# Nanobody design against a PUA domain-containing protein from Thermoprotei

Target sequence: MVQRPSPKTLARLRAIADYQFFPGAGEVLVPDNARVLVSRNTGRVRAVVGDMGILASIRASDYRYILRYPGARLLHASTEPPLLRVFVANEVADEIRRGGNLFARHVLYIDEDLRPWDEVLIVDEDDRLCGVGRLLLSPSEILYFTRGVAVLTRDSEWSGGGVEG

Starting nanobody, numbered sequentially along the chain: EVQLVESGGGLVQPGGSLTLSCAASGFTFSSSSMAWYRQAPGKKRELVAAISSRGNTFYMDSVKGRFTISRDNAKNSVYLQMNSLRAEDTAVYYCARIASRRHPKASWGQGTLVTVSS

The predicted pose of the binder on its target:
């Protein structure tokens, strides 16, 4: 059920975000007015819900955040490039906006601190947010080998995952 | 202590050129990614160009083809060659050690003013 988190739950959720993304991410991704979706069977938090919809879900196996586009927008707005970002060629940016996966050969630059399985922000050459997904290859694998799928796109600007749809 | 000292700014006419320099200390320069940012009056600070520790470069679309970032690890220095300058390039330019997961804010220098005016 959707409910207000207790103060202890709120602090825990923010600490997870701080650890997963960067110090301070918790207040961005889990704002004071956030609500949580709680599993009736387990009592565990499944998602963080904001004014614009689901900001992120929480993976049951490791309790890590899985970003939705509204949550990605908050993190994008609160950070300076290139933090968390994968930059794509403008020629393929609209394919990402439609929900397509990102291939390594189309990556122009990437935050070098990113690791496989991180949640990443896909941006065009003007740092406009295109989508969000899971990184599959390390920055060096992407930039030097240029082969394969770099990001599995989960949600995007023009997909049905947004809060306005 | 991270210290970044920019130099080379000044007044230049449209179409002119300038080279900005940045001397870095207080961190392991050769393993750090570096960038130039700029901020015009009343605008948000924006990335201009970045160079990784391995020498990979990236340019924002507005400066691609006109600006060149480079680094000299022996001198702990990063440079920005600016050609074909336009009035919209007028800004304070900052050298930075790029933000990272552990340091989500970049480390900045004091800035050097570039004014492009006839």
């Amino acid at each position: 059920m959707v409910q207000r988190p207790s103060p202890k739950t709120l602090a825990r959720l923010r600490a997870i975000a701080d650890y997963q993304f960067f110090p301070g991410a918790g207040e961005v991704l889990v704002p004071d007015n956030a609500r949580v979706l709680v599993s009736r069977n387990t009592g565990r938090v499944r998602a963080v819900v904001g004014d614009m919809g689901i900001l992120a879900s929480i993976r049951a196996s490791d309790y890590r955040y899985i970003l939705r586009y509204p949550g990605a927008r908050l993190l994008h707005a609160s950070t300076e490039p290139p933090l968390l970002r994968v930059f794509v060629a403008n020629e393929v940016a609209d394919e990402i906006r439609r929900g397509g996966n990102l291939f390594a050969r189309h990556v122009l630059y990437i935050d070098e601190d990113l690791r496989p399985w991180d949640e990443v922000l896909i941006v065009d050459e003007d740092d406009r947010l295109c989508g969000v997904g899971r990184l599959l290859l390390s920055p060096s694998e992407i930039l030097y080998f240029t082969r394969g799928v770099a990001v599995l796109t989960r949600d995007s600007e023009w997909s049905g995952g947004g809060v306005e749809g | 202590e991270v210290q970044l000292v920019e130099s080379g700014g000044g007044l230049v006419q449209p179409g002119g050129s300038l080279t900005l320099s940045c001397a870095a200390s207080g961190f392991t320069f050769s393993s750090s990614s570096m960038a130039w940012y700029r901020q015009a009056p009343g605008k948000k600070r924006e990335l201009v160009a970045a160079i990784s520790s391995r020498g990979n470069t990236f340019y924002m679309d507005s400066v691609k083809g006109r600006f060149t970032i480079s680094r000299d690890n022996a001198k702990n220095s990063v440079y920005l060659q600016m050609n074909s300058l336009r009035a919209e390039d007028t800004a304070v330019y900052y050298c930075a050690r790029i933000a990272s997961r552990r340091h989500p804010k970049a480390s900045w220098g004091q800035g050097t003013l570039v004014t492009v005016s006839s």

All structures and binding outcomes described here were predicted by computation, and none was measured in an assay.

## R54L

The first candidate, R54L in CDR2, left predicted binding about the same as in the starting design. The arginine had rested against target Y144, which the leucine only grazed, suggesting that this contact contributed little. The starting sequence remained the working design.

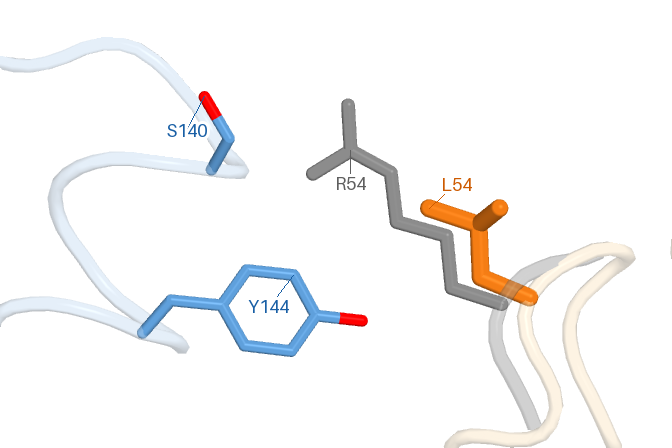
R54L beside target S140 and Y144, with the old side chain in gray, the new one in orange and target residues in blue. Here and below, any dashes link polar atoms that lie close in one sampled model; the discussion ignores those that don't recur across predictions.

## S100T and K105Y

Together, the CDR3 mutations S100T and K105Y were predicted to improve binding, and both entered the working design. S100 had only skimmed target L83 and D113, whereas threonine, with its extra methyl group, settled against D113. K105 had no lasting partner, and the tyrosine made glancing contact with target P23. A closer fit to these target loops may explain the gain, but neither mutation was tested alone.

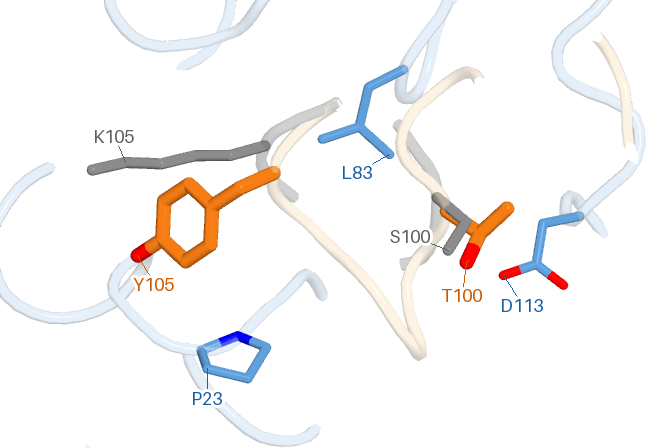
S100T and K105Y with target P23, L83 and D113.

## F58K

F58K in CDR2 was predicted to impair binding severely and was discarded. The phenylalanine had lain against target F87, L108 and Y109, a hydrophobic patch on the strands. With lysine, the complex could not be modelled reliably, so its contacts were unknown. A flexible, charged side chain was probably a poor cover for this nonpolar surface.

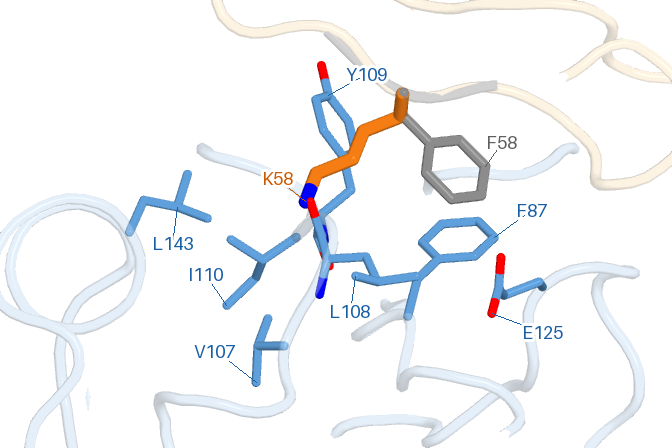
F58K laid onto the earlier design's pose, with target residues including F87, L108, Y109 and E125.

## I98Y

The CDR3 mutation I98Y impaired predicted binding, so the working design kept its isoleucine. I98 had sat against target P82, and the tyrosine preserved that contact while also reaching target Y109. The added contact did not explain the loss, though the large ring may have been hard to accommodate at the base of the loop.

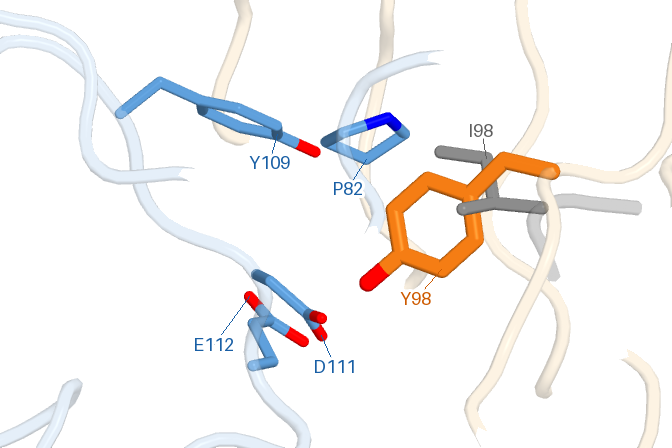
I98Y with target P82, Y109, D111 and E112.

## P104V

Binding was predicted to be impaired by P104V in CDR3, and the candidate was dropped. The proline had met both F22 and P23 in a target loop, while valine met only F22. Elsewhere, binder S52 lost its hydrogen bond to target E112. Proline restricts the backbone, so replacing it may have altered how CDR3 seated the nanobody.

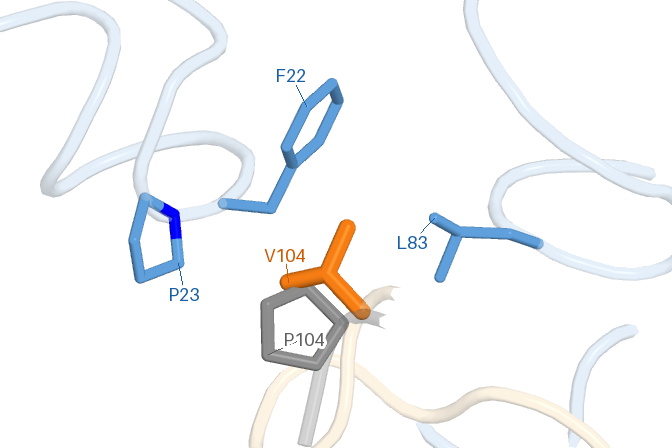
P104V with target F22, P23 and L83.

## R54N

R54N made no appreciable difference to predicted binding and was not adopted. In the working design, R54 formed a hydrogen bond to target S140 and leaned on Y144. The shorter asparagine had no persistent target contact, and binder N56 also lost its hydrogen bond to Y144. These interactions therefore appeared dispensable.

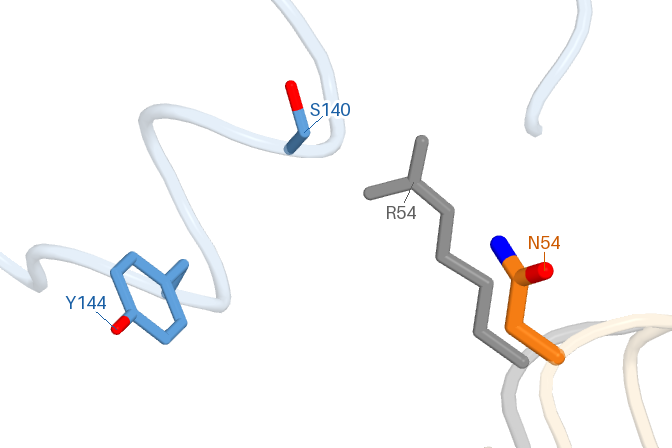
R54N with target S140 and Y144.

## I51Y and S52L

The candidate combining I51Y and S52L in CDR2 was predicted to impair binding greatly, and the working design stayed as it was. I51 had only brushed target Y109, while S52 had formed a hydrogen bond to target E112. No dependable binding geometry emerged for the pair. Leucine could not replace the serine hydroxyl, which offered one explanation, but this candidate alone could not separate the two mutations.

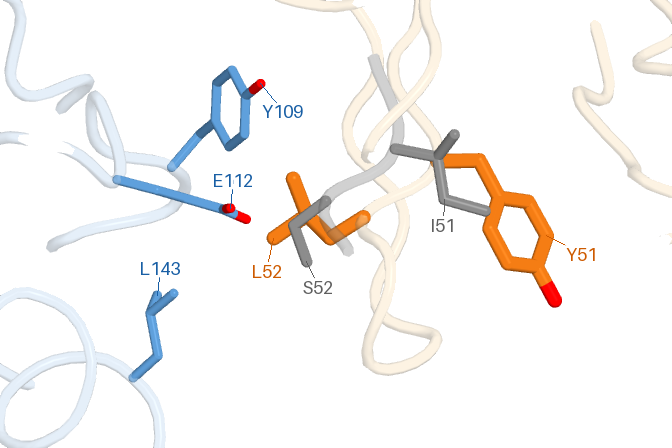
I51Y and S52L with target Y109, E112 and L143.

## S52Y

On its own, S52Y sharply impaired predicted binding and was rejected. The tyrosine spread across target Y109, E112 and L143 and formed a hydrogen bond to the backbone of I110. However, the serine's bond to E112 was gone, and binder R54 and N56 lost their interactions with target Y144. The ring probably displaced CDR2 at a site better suited to a small polar residue.

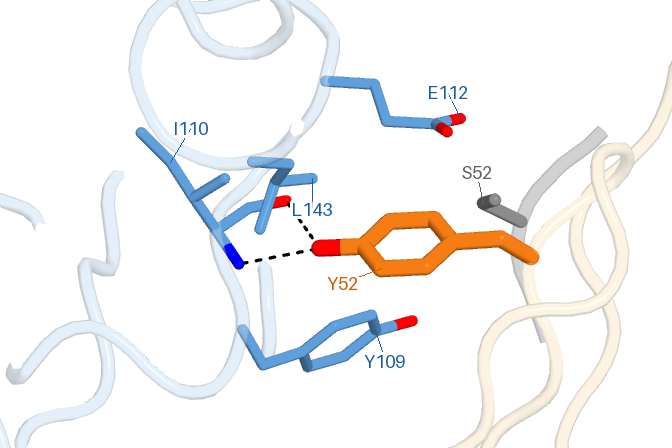
S52Y with target Y109, I110, E112 and L143.

## S52L and Y105F

Pairing S52L with Y105F was predicted to impair binding, and neither was kept. The leucine lay against target Y109 and E112, putting a nonpolar group beside a carboxylate that had accepted the serine's hydrogen bond. F105 lost the faint contact that tyrosine had made with target P23. The other results at position 52 made S52L the likelier cause, although it was not isolated.

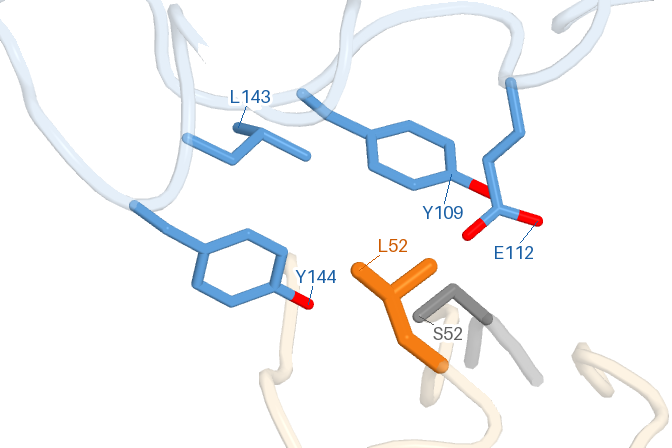
S52L with target Y109, E112, L143 and Y144.

## R54K

With R54K, predicted binding was essentially unchanged, and arginine stayed. Lysine retained the positive charge and the contact with target Y144, but the hydrogen bond to target S140 disappeared, as did the one from binder N56 to Y144. As with asparagine, losing these bonds carried no evident cost.

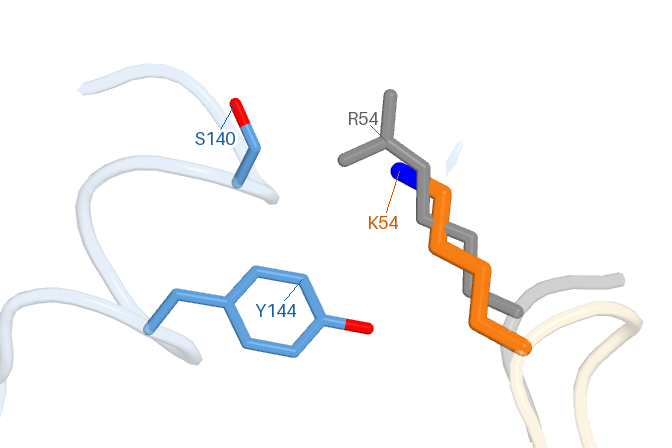
R54K with target S140 and Y144.

## I51Y

On its own, I51Y was predicted to improve binding greatly, and this candidate became the working design. Like the isoleucine, the tyrosine made only marginal contact with target Y109, so direct contact did not explain the gain.

The changes lay nearby. Binder R54 shifted from target Y144 to E112, and binder N56 gained a hydrogen bond to E112, while binder F58 and M60 lost contact with target L108 and D126, respectively. The tyrosine may have repositioned CDR2 so that its polar side chains gathered around the glutamate. The result also pointed to S52L, alone or through its combination with Y51, as the problem in the earlier pair.

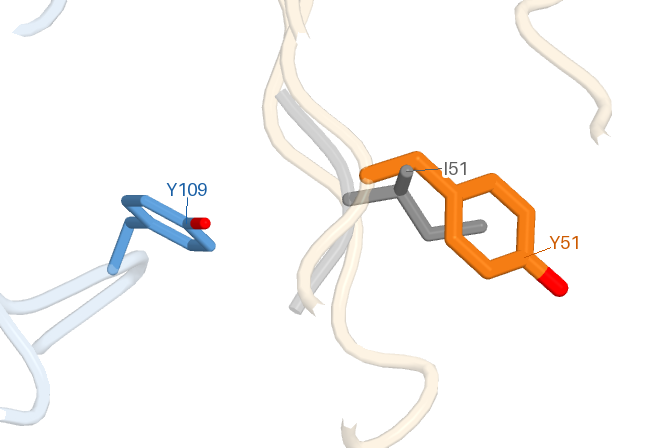
I51Y with target Y109.

## P104V with Y51 in place

Repeated in the new working design, P104V again impaired predicted binding and was left out. Here the proline contacted target F22, and valine reached both F22 and L83, so the contacts did not account for the result. A loss in both backgrounds was consistent with proline helping to shape CDR3.

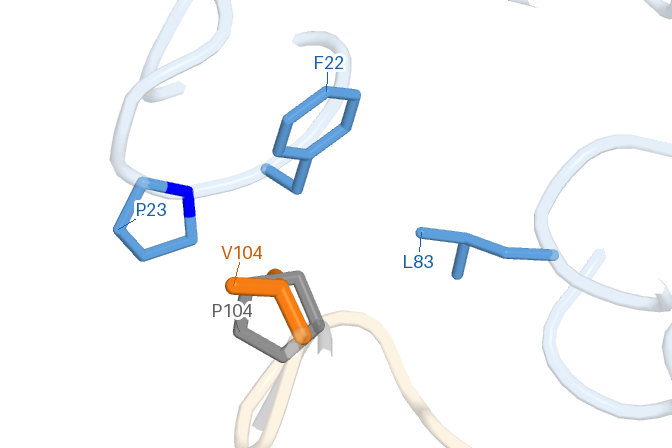
P104V with target F22, P23 and L83.

## I98A

The CDR3 mutation I98A improved predicted binding and was carried forward. Alanine still reached target P82, and its neighbors gained interactions. Binder A99 formed a backbone-to-backbone hydrogen bond with target L83, while binder T100 came against target D111 and formed a hydrogen bond to D113. The smaller side chain probably let the loop lie closer to the target, a reading that also fitted the loss with the larger tyrosine.

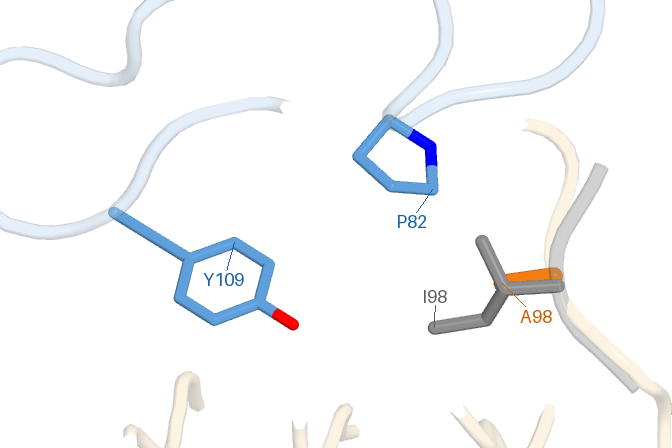
I98A with target P82 and Y109.

## A50Y

A50Y in CDR2 was predicted to impair binding, so alanine was retained. A50 had rested on target Y109, and the tyrosine extended to P82 as well. Binder N56, F58 and M60 gained contacts with target E112, L108 and D126, respectively. In exchange, binder S52 and N56 came away from target Y109, and framework L47 from target F87. The added bulk seemed to disturb the fit around these aromatic target residues.

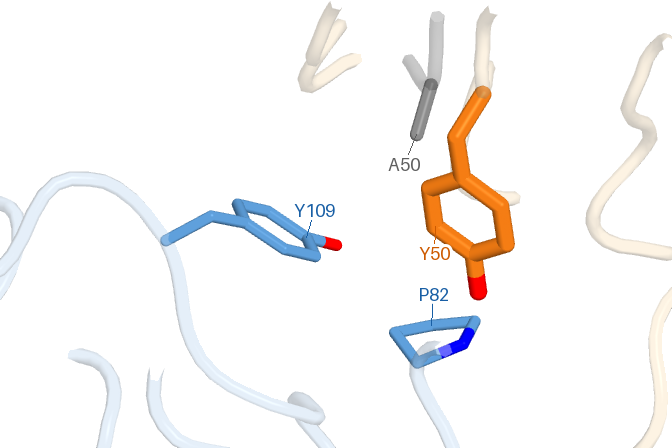
A50Y with target P82 and Y109.

## F58L and T100V

Predicted binding held about level when F58L and T100V were combined, and the working design did not change. L58 still covered target F87 and Y109 but no longer reached E125, suggesting that an aliphatic residue could serve where lysine had not. V100 stayed against target D111 and D113 without the threonine's hydrogen bond to D113.

Binder S52 lost its hydrogen bond to target E112 and binder R54 its salt bridge, but binder S53 bonded to that glutamate through both backbone and side chain. Binder S33 also gained a hydrogen bond to target Y109. These exchanges may have balanced out, and the separate effect of each mutation remained unknown.

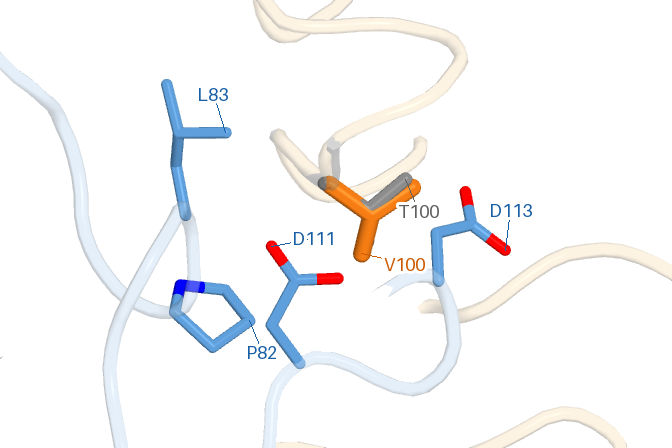
T100V with target P82, L83, D111 and D113.

## R54L with Y51 and A98 in place

In this background, R54L again had little effect on predicted binding and was not kept. The arginine now formed a salt bridge with target E112 and hydrogen bonds to its backbone and to target S140, whereas leucine only brushed E112 and Y144. Binder S52 and N56 also lost their bonds to E112. Once more, binder S53 took up E112 and binder S33 bonded to target Y109, which may have compensated.

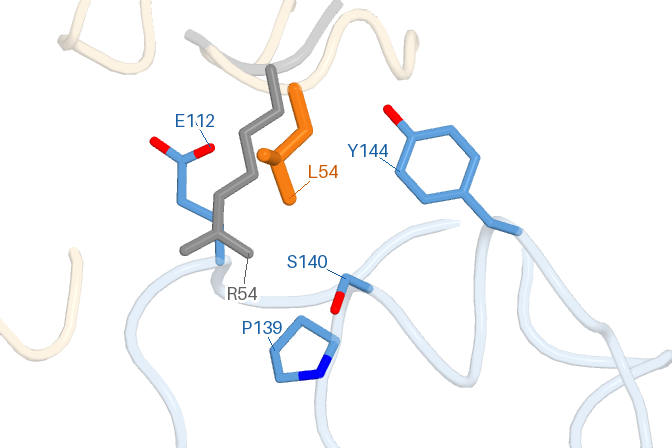
R54L with target E112, P139, S140 and Y144.

## The design with I51Y, I98A, S100T and K105Y

The best design carried I51Y, I98A, S100T and K105Y. Together they were predicted to improve binding greatly over the start, and the interface was modelled with confidence.

Final sequence: EVQLVESGGGLVQPGGSLTLSCAASGFTFSSSSMAWYRQAPGKKRELVAAYSSRGNTFYMDSVKGRFTISRDNAKNSVYLQMNSLRAEDTAVYYCARAATRRHPYASWGQGTLVTVSS

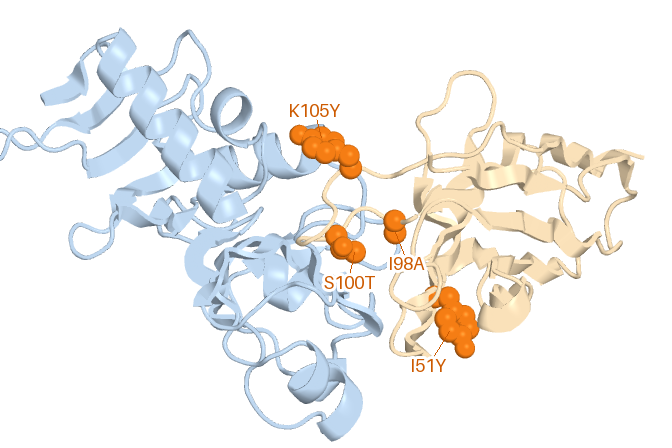
The whole final complex, with the target in pale blue, the binder in pale orange and the side chains that differ from the start as orange spheres.

## What the predictions favored

On the target's strands, the predictions favored nonpolar cover for F87 and Y109, supplied by binder L47, A50 and F58. Position 58 tolerated leucine alongside T100V, but not lysine. Next to this patch, target E112 appeared to need hydrogen-bond donors from CDR2, provided by S52, R54 and N56, although S53 could stand in. Position 52 did best as a small, polar serine, while position 54 accepted every residue tried. Tyrosine at binder position 51 was strongly favored, apparently for an indirect reason.

Along the target's loops, the predictions favored a close-fitting CDR3, with a small A98 against target P82, the A99 backbone bonded to target L83, T100 at target D111 and D113, and a rigid P104 against target F22. Binder T100 and Y105, the latter bonded to the backbone of target P23, were supported only as a pair.

The changes to avoid in the binder were tyrosine at 50, 52 or 98, lysine at 58, valine at 104 and probably leucine at 52. Larger side chains often reached more of the target yet impaired predicted binding, whereas the single mutations that helped seemed to act by bringing neighboring residues into position.